Client: The target is a DUF3168 domain-containing protein from Pseudomonadota.

Target sequence: MARLLTAYLKRSDMPSRAALQQAIDRLPFALTLDDGYVPLQTSGYLPCTLDGEDAGFDLRFTDVGANARDLAMTFRWGGDPREEAAALAVCAALAKTFGAIVERDGDQLSSGHMLEQAKGALV

Starting minibinder sequence: NLLLRFYAELYFRLRRLARRLAYKHRSEYLREQLAKGDDDADEIKDPEEMERRAEAVAQALIDAGFREEAERSIEKHKRKFYEKYIRRQ

Co-folded model of the target and the binder:
Amino acid sequence: MARLLTAYLKRSDMPSRAALQQAIDRLPFALTLDDGYVPLQTSGYLPCTLDGEDAGFDLRFTDVGANARDLAMTFRWGGDPREEAAALAVCAALAKTFGAIVERDGDQLSSGHMLEQAKGALV
Amino acid sequence: NLLLRFYAELYFRLRRLARRLAYKHRSEYLREQLAKGDDDADEIKDPEEMERRAEAVAQALIDAGFREEAERSIEKHKRKFYEKYIRRQ
Repeated sequence: MARLLTAYLKRSDMPSRAALQQAIDRLPFALTLDDGYVPLQTSGYLPCTLDGEDAGFDLRFTDVGANARDLAMTFRWGGDPREEAAALAVCAALAKTFGAIVERDGDQLSSGHMLEQAKGALV
Repeated sequence: NLLLRFYAELYFRLRRLARRLAYKHRSEYLREQLAKGDDDADEIKDPEEMERRAEAVAQALIDAGFREEAERSIEKHKRKFYEKYIRRQ
């Protein structure tokens, strides 16, 4: 499924909204998480803005057992390239700063690769 | 090609607006309308079909009480599209 990203993290490495926003702010995208985002609790549509315009996606948290990275964040979008770019940017920040392993279609993506995909979606 | 791009980008802009307003105002009507046939929108190659999809989202917004928001979003799209693809900088 090309419209799905999964980020695997340790629960202990899960950032607060503020810490995640700080990491996102260091990326070459002006993405803002909704003030109502609550780590580990947000489920369903999460509004965001990208360059001052709407770019939300569906987000879920699941416990994936005894693995070292015991939490999964699942990002879904419905064919909208701006939503794809927003999801990729958040995942890039998670990988770069918080130790997340991000997969798409069974392949692990680096934060740099995710940023290139985000740029490509916006063209 | 350019016409298809115009309506595809308009469709997604209106859809993003509708998703945010459905979230903010807890509109079951908008959520129901947004669930219809949205999984294949990036595969549509017919500009007339894409136009119909964009018009349907605009009408759903109007029916939900967000006419002014829909009209502003359409006008913004026209201006940004002209600046990006027609005027060329």

Consultant: Every structure and outcome here is a computed prediction, with nothing measured in an assay.

Client: In the first round, would glutamine in place of binder Arg19 be preferred over the starting design?

Consultant: No, predicted binding is far worse. Arg19, on the binder's first helix, rests against target Tyr45 and forms salt bridges with target Asp58 and Glu83. Neutral glutamine cannot form those bridges, a likely cause, though the variant has no reliable docking arrangement. The start remains the template, our best design so far.

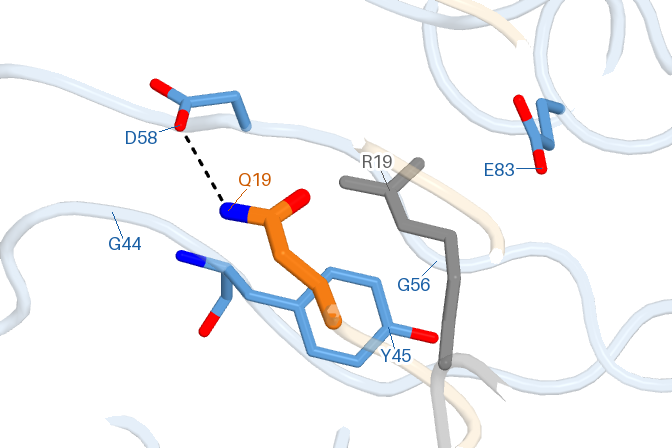
Glutamine in place of Arg19, with the old side chain gray, the new one orange, and target residues including Tyr45, Asp58 and Glu83 blue. Each close-up shows one of several predicted models, with close polar atoms joined by dashes; the text counts only contacts that most of the models share.

Client: Should aspartate in place of binder Arg16 bind worse than the template?

Consultant: Yes, far worse, by prediction. Arg16, also on the first helix, salt-bridges target Asp80 and hydrogen-bonds to the backbone of target Asp54, despite lying against positive target Arg82. The variant cannot be placed with confidence, but those acidic neighbours would probably repel aspartate.

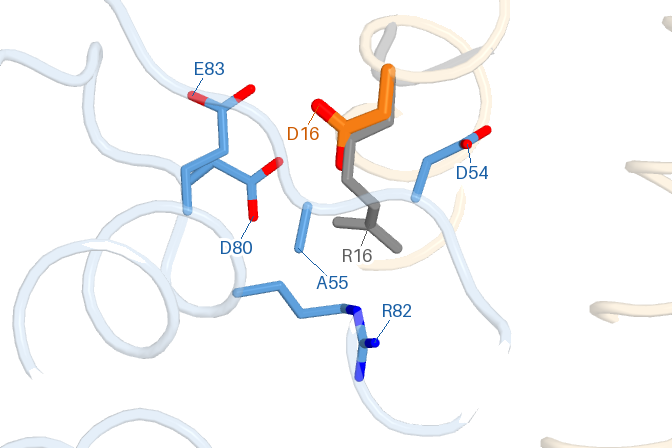
Aspartate in place of Arg16, overlaid on the template's pose near target Asp54, Asp80 and Arg82.

Client: Is binding lower or higher with tyrosine in place of binder Arg16?

Consultant: Much lower, as modelled. No dependable pose emerges, so I can only infer that a bulky, neutral ring is a poor replacement for arginine's flexible reach and charge.

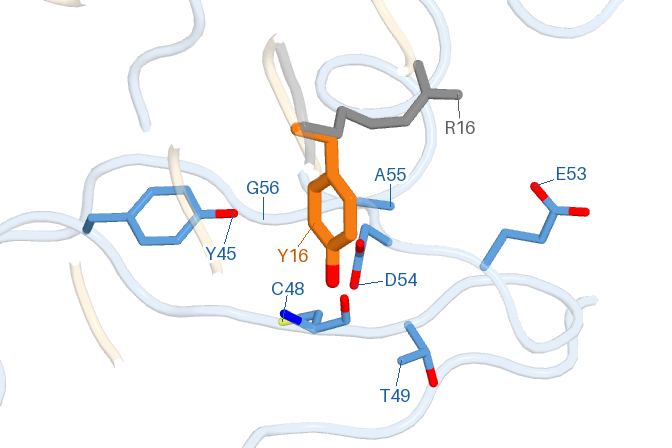
Tyrosine in place of Arg16, overlaid on the template's pose near target Tyr45, Glu53 and Asp54.

Client: Does histidine in place of binder Arg16 hurt or help?

Consultant: It hurts predicted binding badly, and the pose is again uncertain. Histidine is shorter and mostly uncharged, so it probably cannot sustain the bridge to target Asp80.

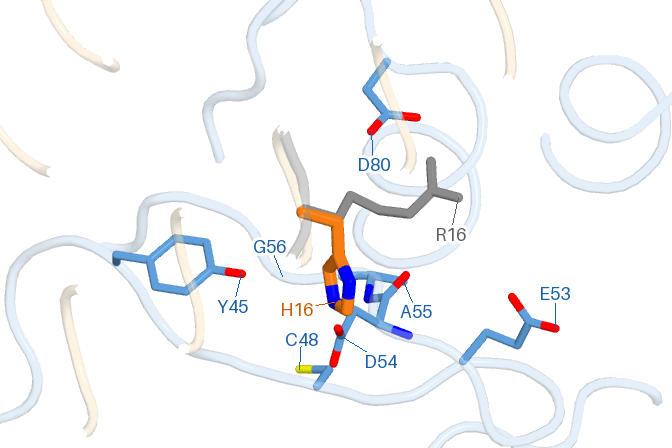
Histidine in place of Arg16, overlaid on the template's pose near target Tyr45, Asp54 and Asp80.

Client: Would tyrosine in place of binder Phe12 be preferred?

Consultant: Yes, it is predicted to bind far better. Either ring, on the first helix, lies against target Gly79, Asp80 and Pro81, but tyrosine adds a hydrogen bond to Gly79's backbone, plausibly anchoring that loop. Binder Asp38 also gains contacts with target Gly78 and Gly79, while binder Tyr23 and Asp42 leave target Tyr45 and Gly79, respectively. This becomes the template.

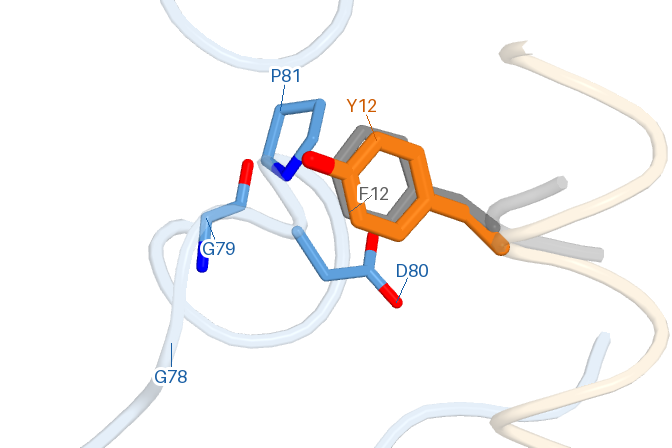
Tyrosine in place of Phe12, beside target Gly79, Asp80 and Pro81.

Client: Should valine in place of binder Arg16 bind worse than this template?

Consultant: Yes, computed binding is weaker. Valine still touches target Asp54 and Asp80, but offers neither arginine's hydrogen bond nor its salt bridge. Binder Tyr12 also loses its hydrogen bond to target Gly79.

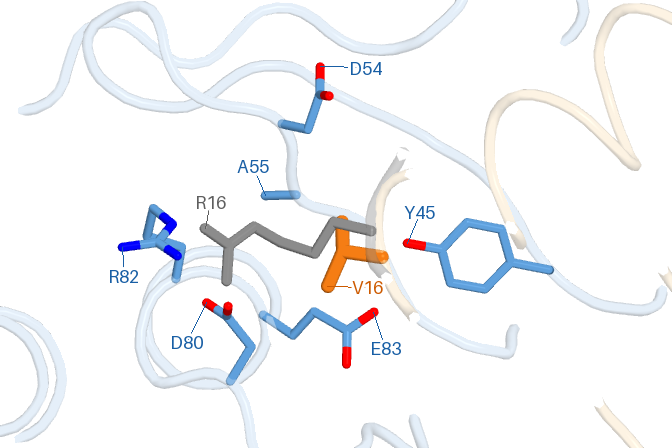
Valine in place of Arg16, near target Asp54, Ala55, Asp80 and Glu83.

Client: Is binding lower or higher with alanine in place of binder Tyr12?

Consultant: Lower, in the prediction. Alanine only grazes target Asp80, giving up the hydrogen bond and the ring's packing along the target loop. A methyl group seems too small to cover that surface.

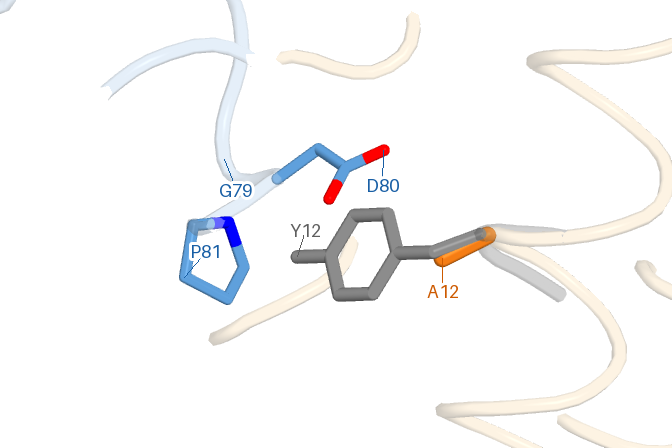
Alanine in place of Tyr12, beside target Gly79, Asp80 and Pro81.

Client: Say whether threonine in place of binder Asp39 hurts or helps.

Consultant: It hurts modelled binding. This loop position keeps its backbone hydrogen bond to target Arg3 but loses the template's salt bridge to it, suggesting that the negative charge matters. Binder Asp38's hydrogen bond to target Gly79 also disappears.

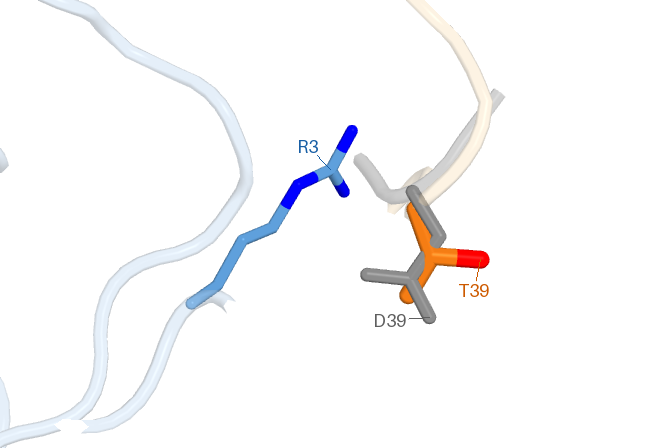
Threonine in place of Asp39, beside target Arg3.

Client: Would glutamate in place of binder Leu17 be preferred?

Consultant: No, the template is expected to bind far better. Leucine, on the first helix, only brushes target Asp54, whereas glutamate puts a like charge beside it and probably repels it. Binder Asp38 also loses its hold on target Gly78 and Gly79.

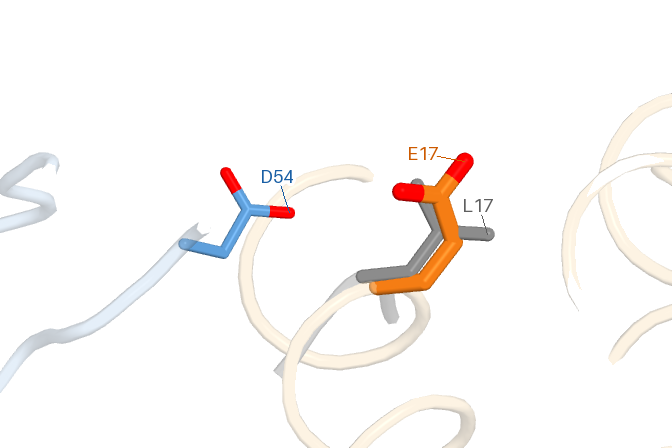
Glutamate in place of Leu17, beside target Asp54.

Client: Should proline in place of binder Asp38 weaken binding?

Consultant: No, predicted binding improves. Aspartate's contacts with target Gly78 and Gly79 vanish, and proline makes no lasting ones, but it may stiffen the binder loop in a useful shape. Binder Asp39 gains a backbone-to-backbone hydrogen bond with target Gly79, while binder Asp40 touches that glycine and salt-bridges target Arg3.

In exchange, target Arg3 loses its hydrogen bond with binder Asp39 and its bridge with binder Asp42, and binder Arg19 releases target Asp58. This becomes the template.

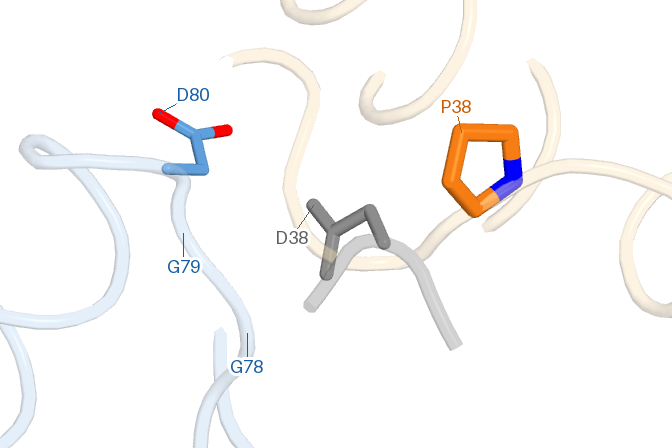
Proline in place of Asp38, near target Gly78, Gly79 and Asp80.

Client: Is binding lower or higher with valine in place of binder Tyr23?

Consultant: Neither; the prediction is essentially unchanged. This first-helix tyrosine hydrogen-bonds to target Asp34 and leans on target Pro47. Valine loses that bond but nestles against target Tyr45 and Pro47, and binder Arg19 regains target Asp58, which may compensate. The template keeps tyrosine.

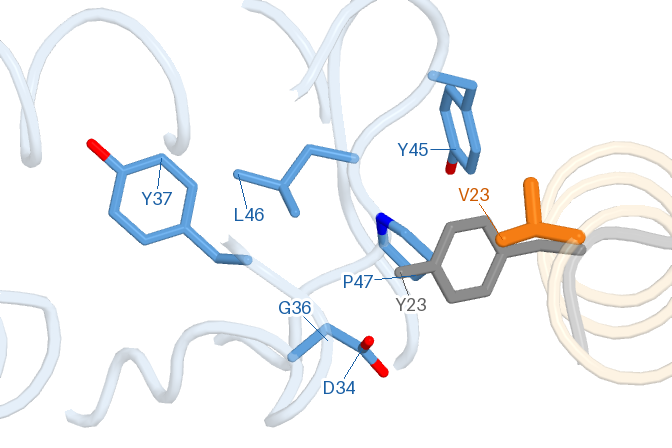
Valine in place of Tyr23, near target Asp34, Tyr45 and Pro47.

Client: Does tyrosine in place of binder Arg19 hurt or help?

Consultant: It hurts computed binding greatly. Contact with target Tyr45 survives, but the salt bridge to target Glu83 goes, so packing alone appears insufficient here.

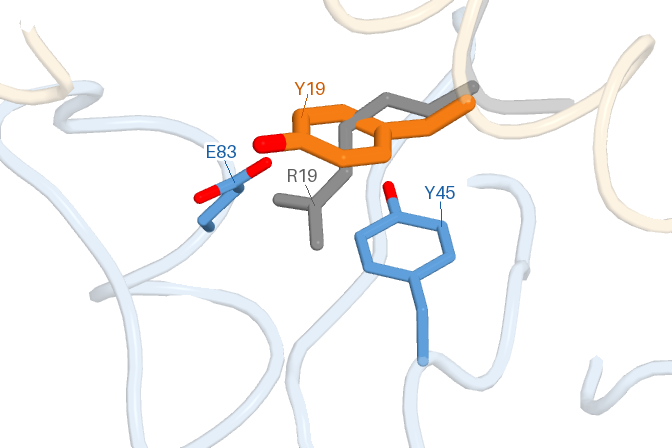
Tyrosine in place of Arg19, beside target Tyr45 and Glu83.

Client: Would lysine in place of binder Arg19 be preferred?

Consultant: Yes, it is modelled to bind better. Lysine retains the positive charge, the bridge to target Glu83 and the contact with target Tyr45. Binder Asp39 newly touches target Gly78, but the contacts don't clearly explain lysine's advantage. This substitution joins the template.

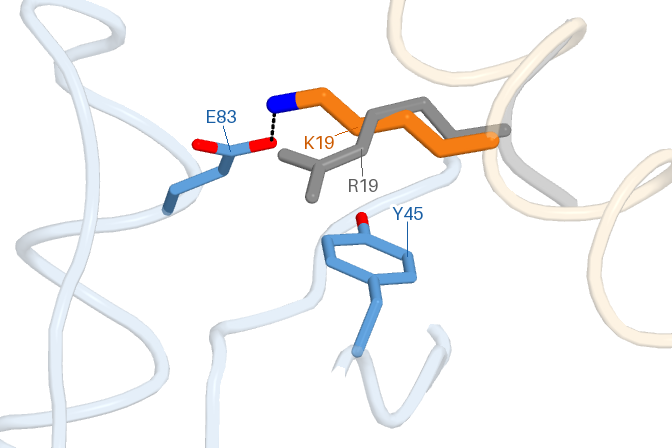
Lysine in place of Arg19, beside target Tyr45 and Glu83.

Client: Should asparagine in place of binder Tyr23 bind worse?

Consultant: Yes, predicted binding falls. Asparagine still meets target Pro47 and hydrogen-bonds to the backbone of target Tyr45, but loses target Asp34. Since valine loses that partner without penalty, nonpolar packing may be what counts.

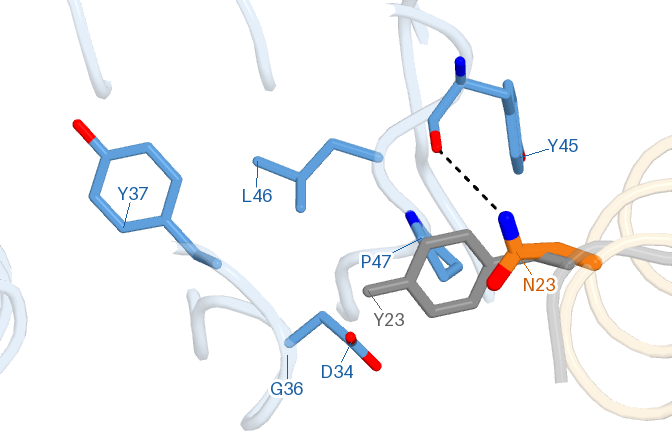
Asparagine in place of Tyr23, near target Asp34, Tyr45 and Pro47.

Client: Is binding lower or higher with serine in place of binder Asp40?

Consultant: About the same, as computed. Serine gives up the bridge to target Arg3 and only skims that residue and target Gly79. Binder Asp42, in the same loop, takes over the bridge, which may offset the loss. The template keeps Asp40.

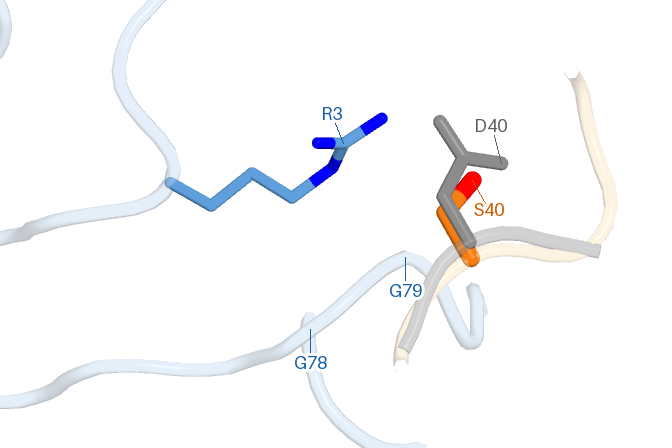
Serine in place of Asp40, near target Arg3, Gly78 and Gly79.

Client: Say whether arginine in place of binder Glu32 hurts or helps.

Consultant: Neither, by prediction. This second-helix position has no persistent target contact with either side chain, probably why reversing its charge is tolerated. Glu32 stays.

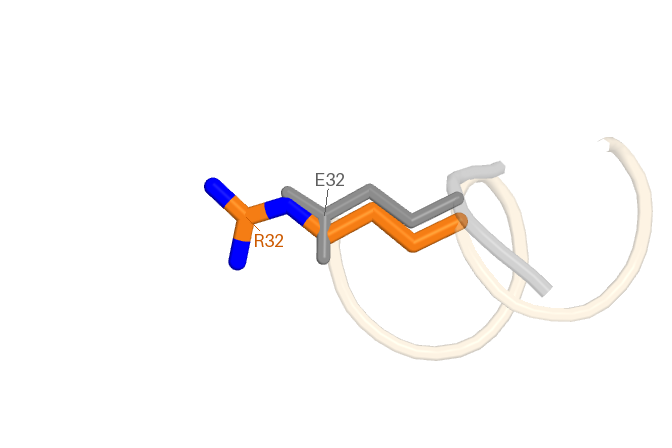
Arginine in place of Glu32, with no target residue close enough to show.

Client: Would alanine in place of binder Leu17 be preferred?

Consultant: No, expected binding is about equal, so leucine stays. Both make only glancing contact with target Asp54. Leucine's bulk seems dispensable, which supports charge as the trouble in the glutamate round.

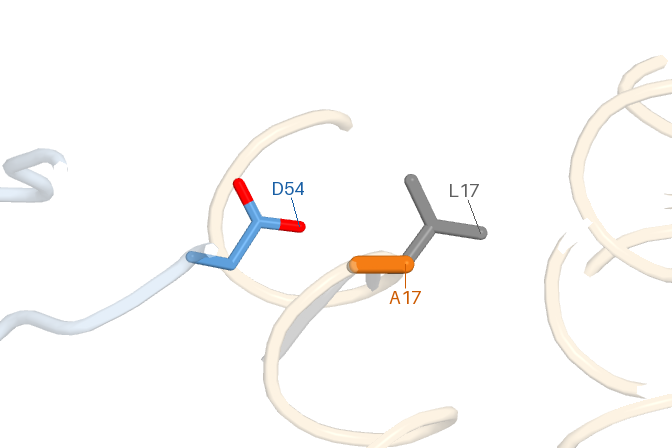
Alanine in place of Leu17, beside target Asp54.

Client: Which design comes out best overall?

Consultant: The one with tyrosine in place of Phe12, proline in place of Asp38 and lysine in place of Arg19. It is predicted to bind far better than the start, with a confidently modelled interface.

Its sequence: NLLLRFYAELYYRLRRLAKRLAYKHRSEYLREQLAKGPDDADEIKDPEEMERRAEAVAQALIDAGFREEAERSIEKHKRKFYEKYIRRQ

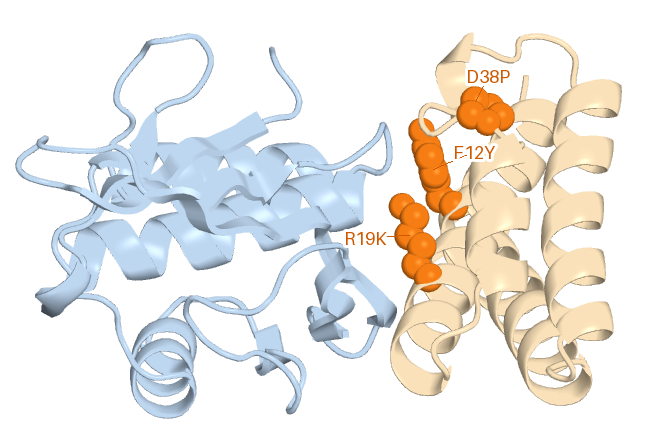
The whole final complex, with the target pale blue, the binder pale orange and the side chains that differ from the start as orange spheres.

Client: What does this target want from a binder?

Consultant: The predictions favor a positively charged helix facing the target's acidic residues. On the binder, that means arginine at 16, where every replacement tried fares worse, and a positive side chain at 19, preferably lysine. Binder Arg13 and Lys76 pair with target Glu53, and binder Arg20 with target Asp54, though no round tests them.

They also favor tyrosine at binder position 12, to cover the target loop and hydrogen-bond to its backbone, and some nonpolar surface at 23, from tyrosine or valine. The binder loop does best with proline at 38, aspartate at 39 and an acid within reach of target Arg3. Avoid removing the binder's charges at 16, 19 or 39, shrinking 12 to alanine, putting asparagine at 23, or placing an acid at 17 beside target Asp54.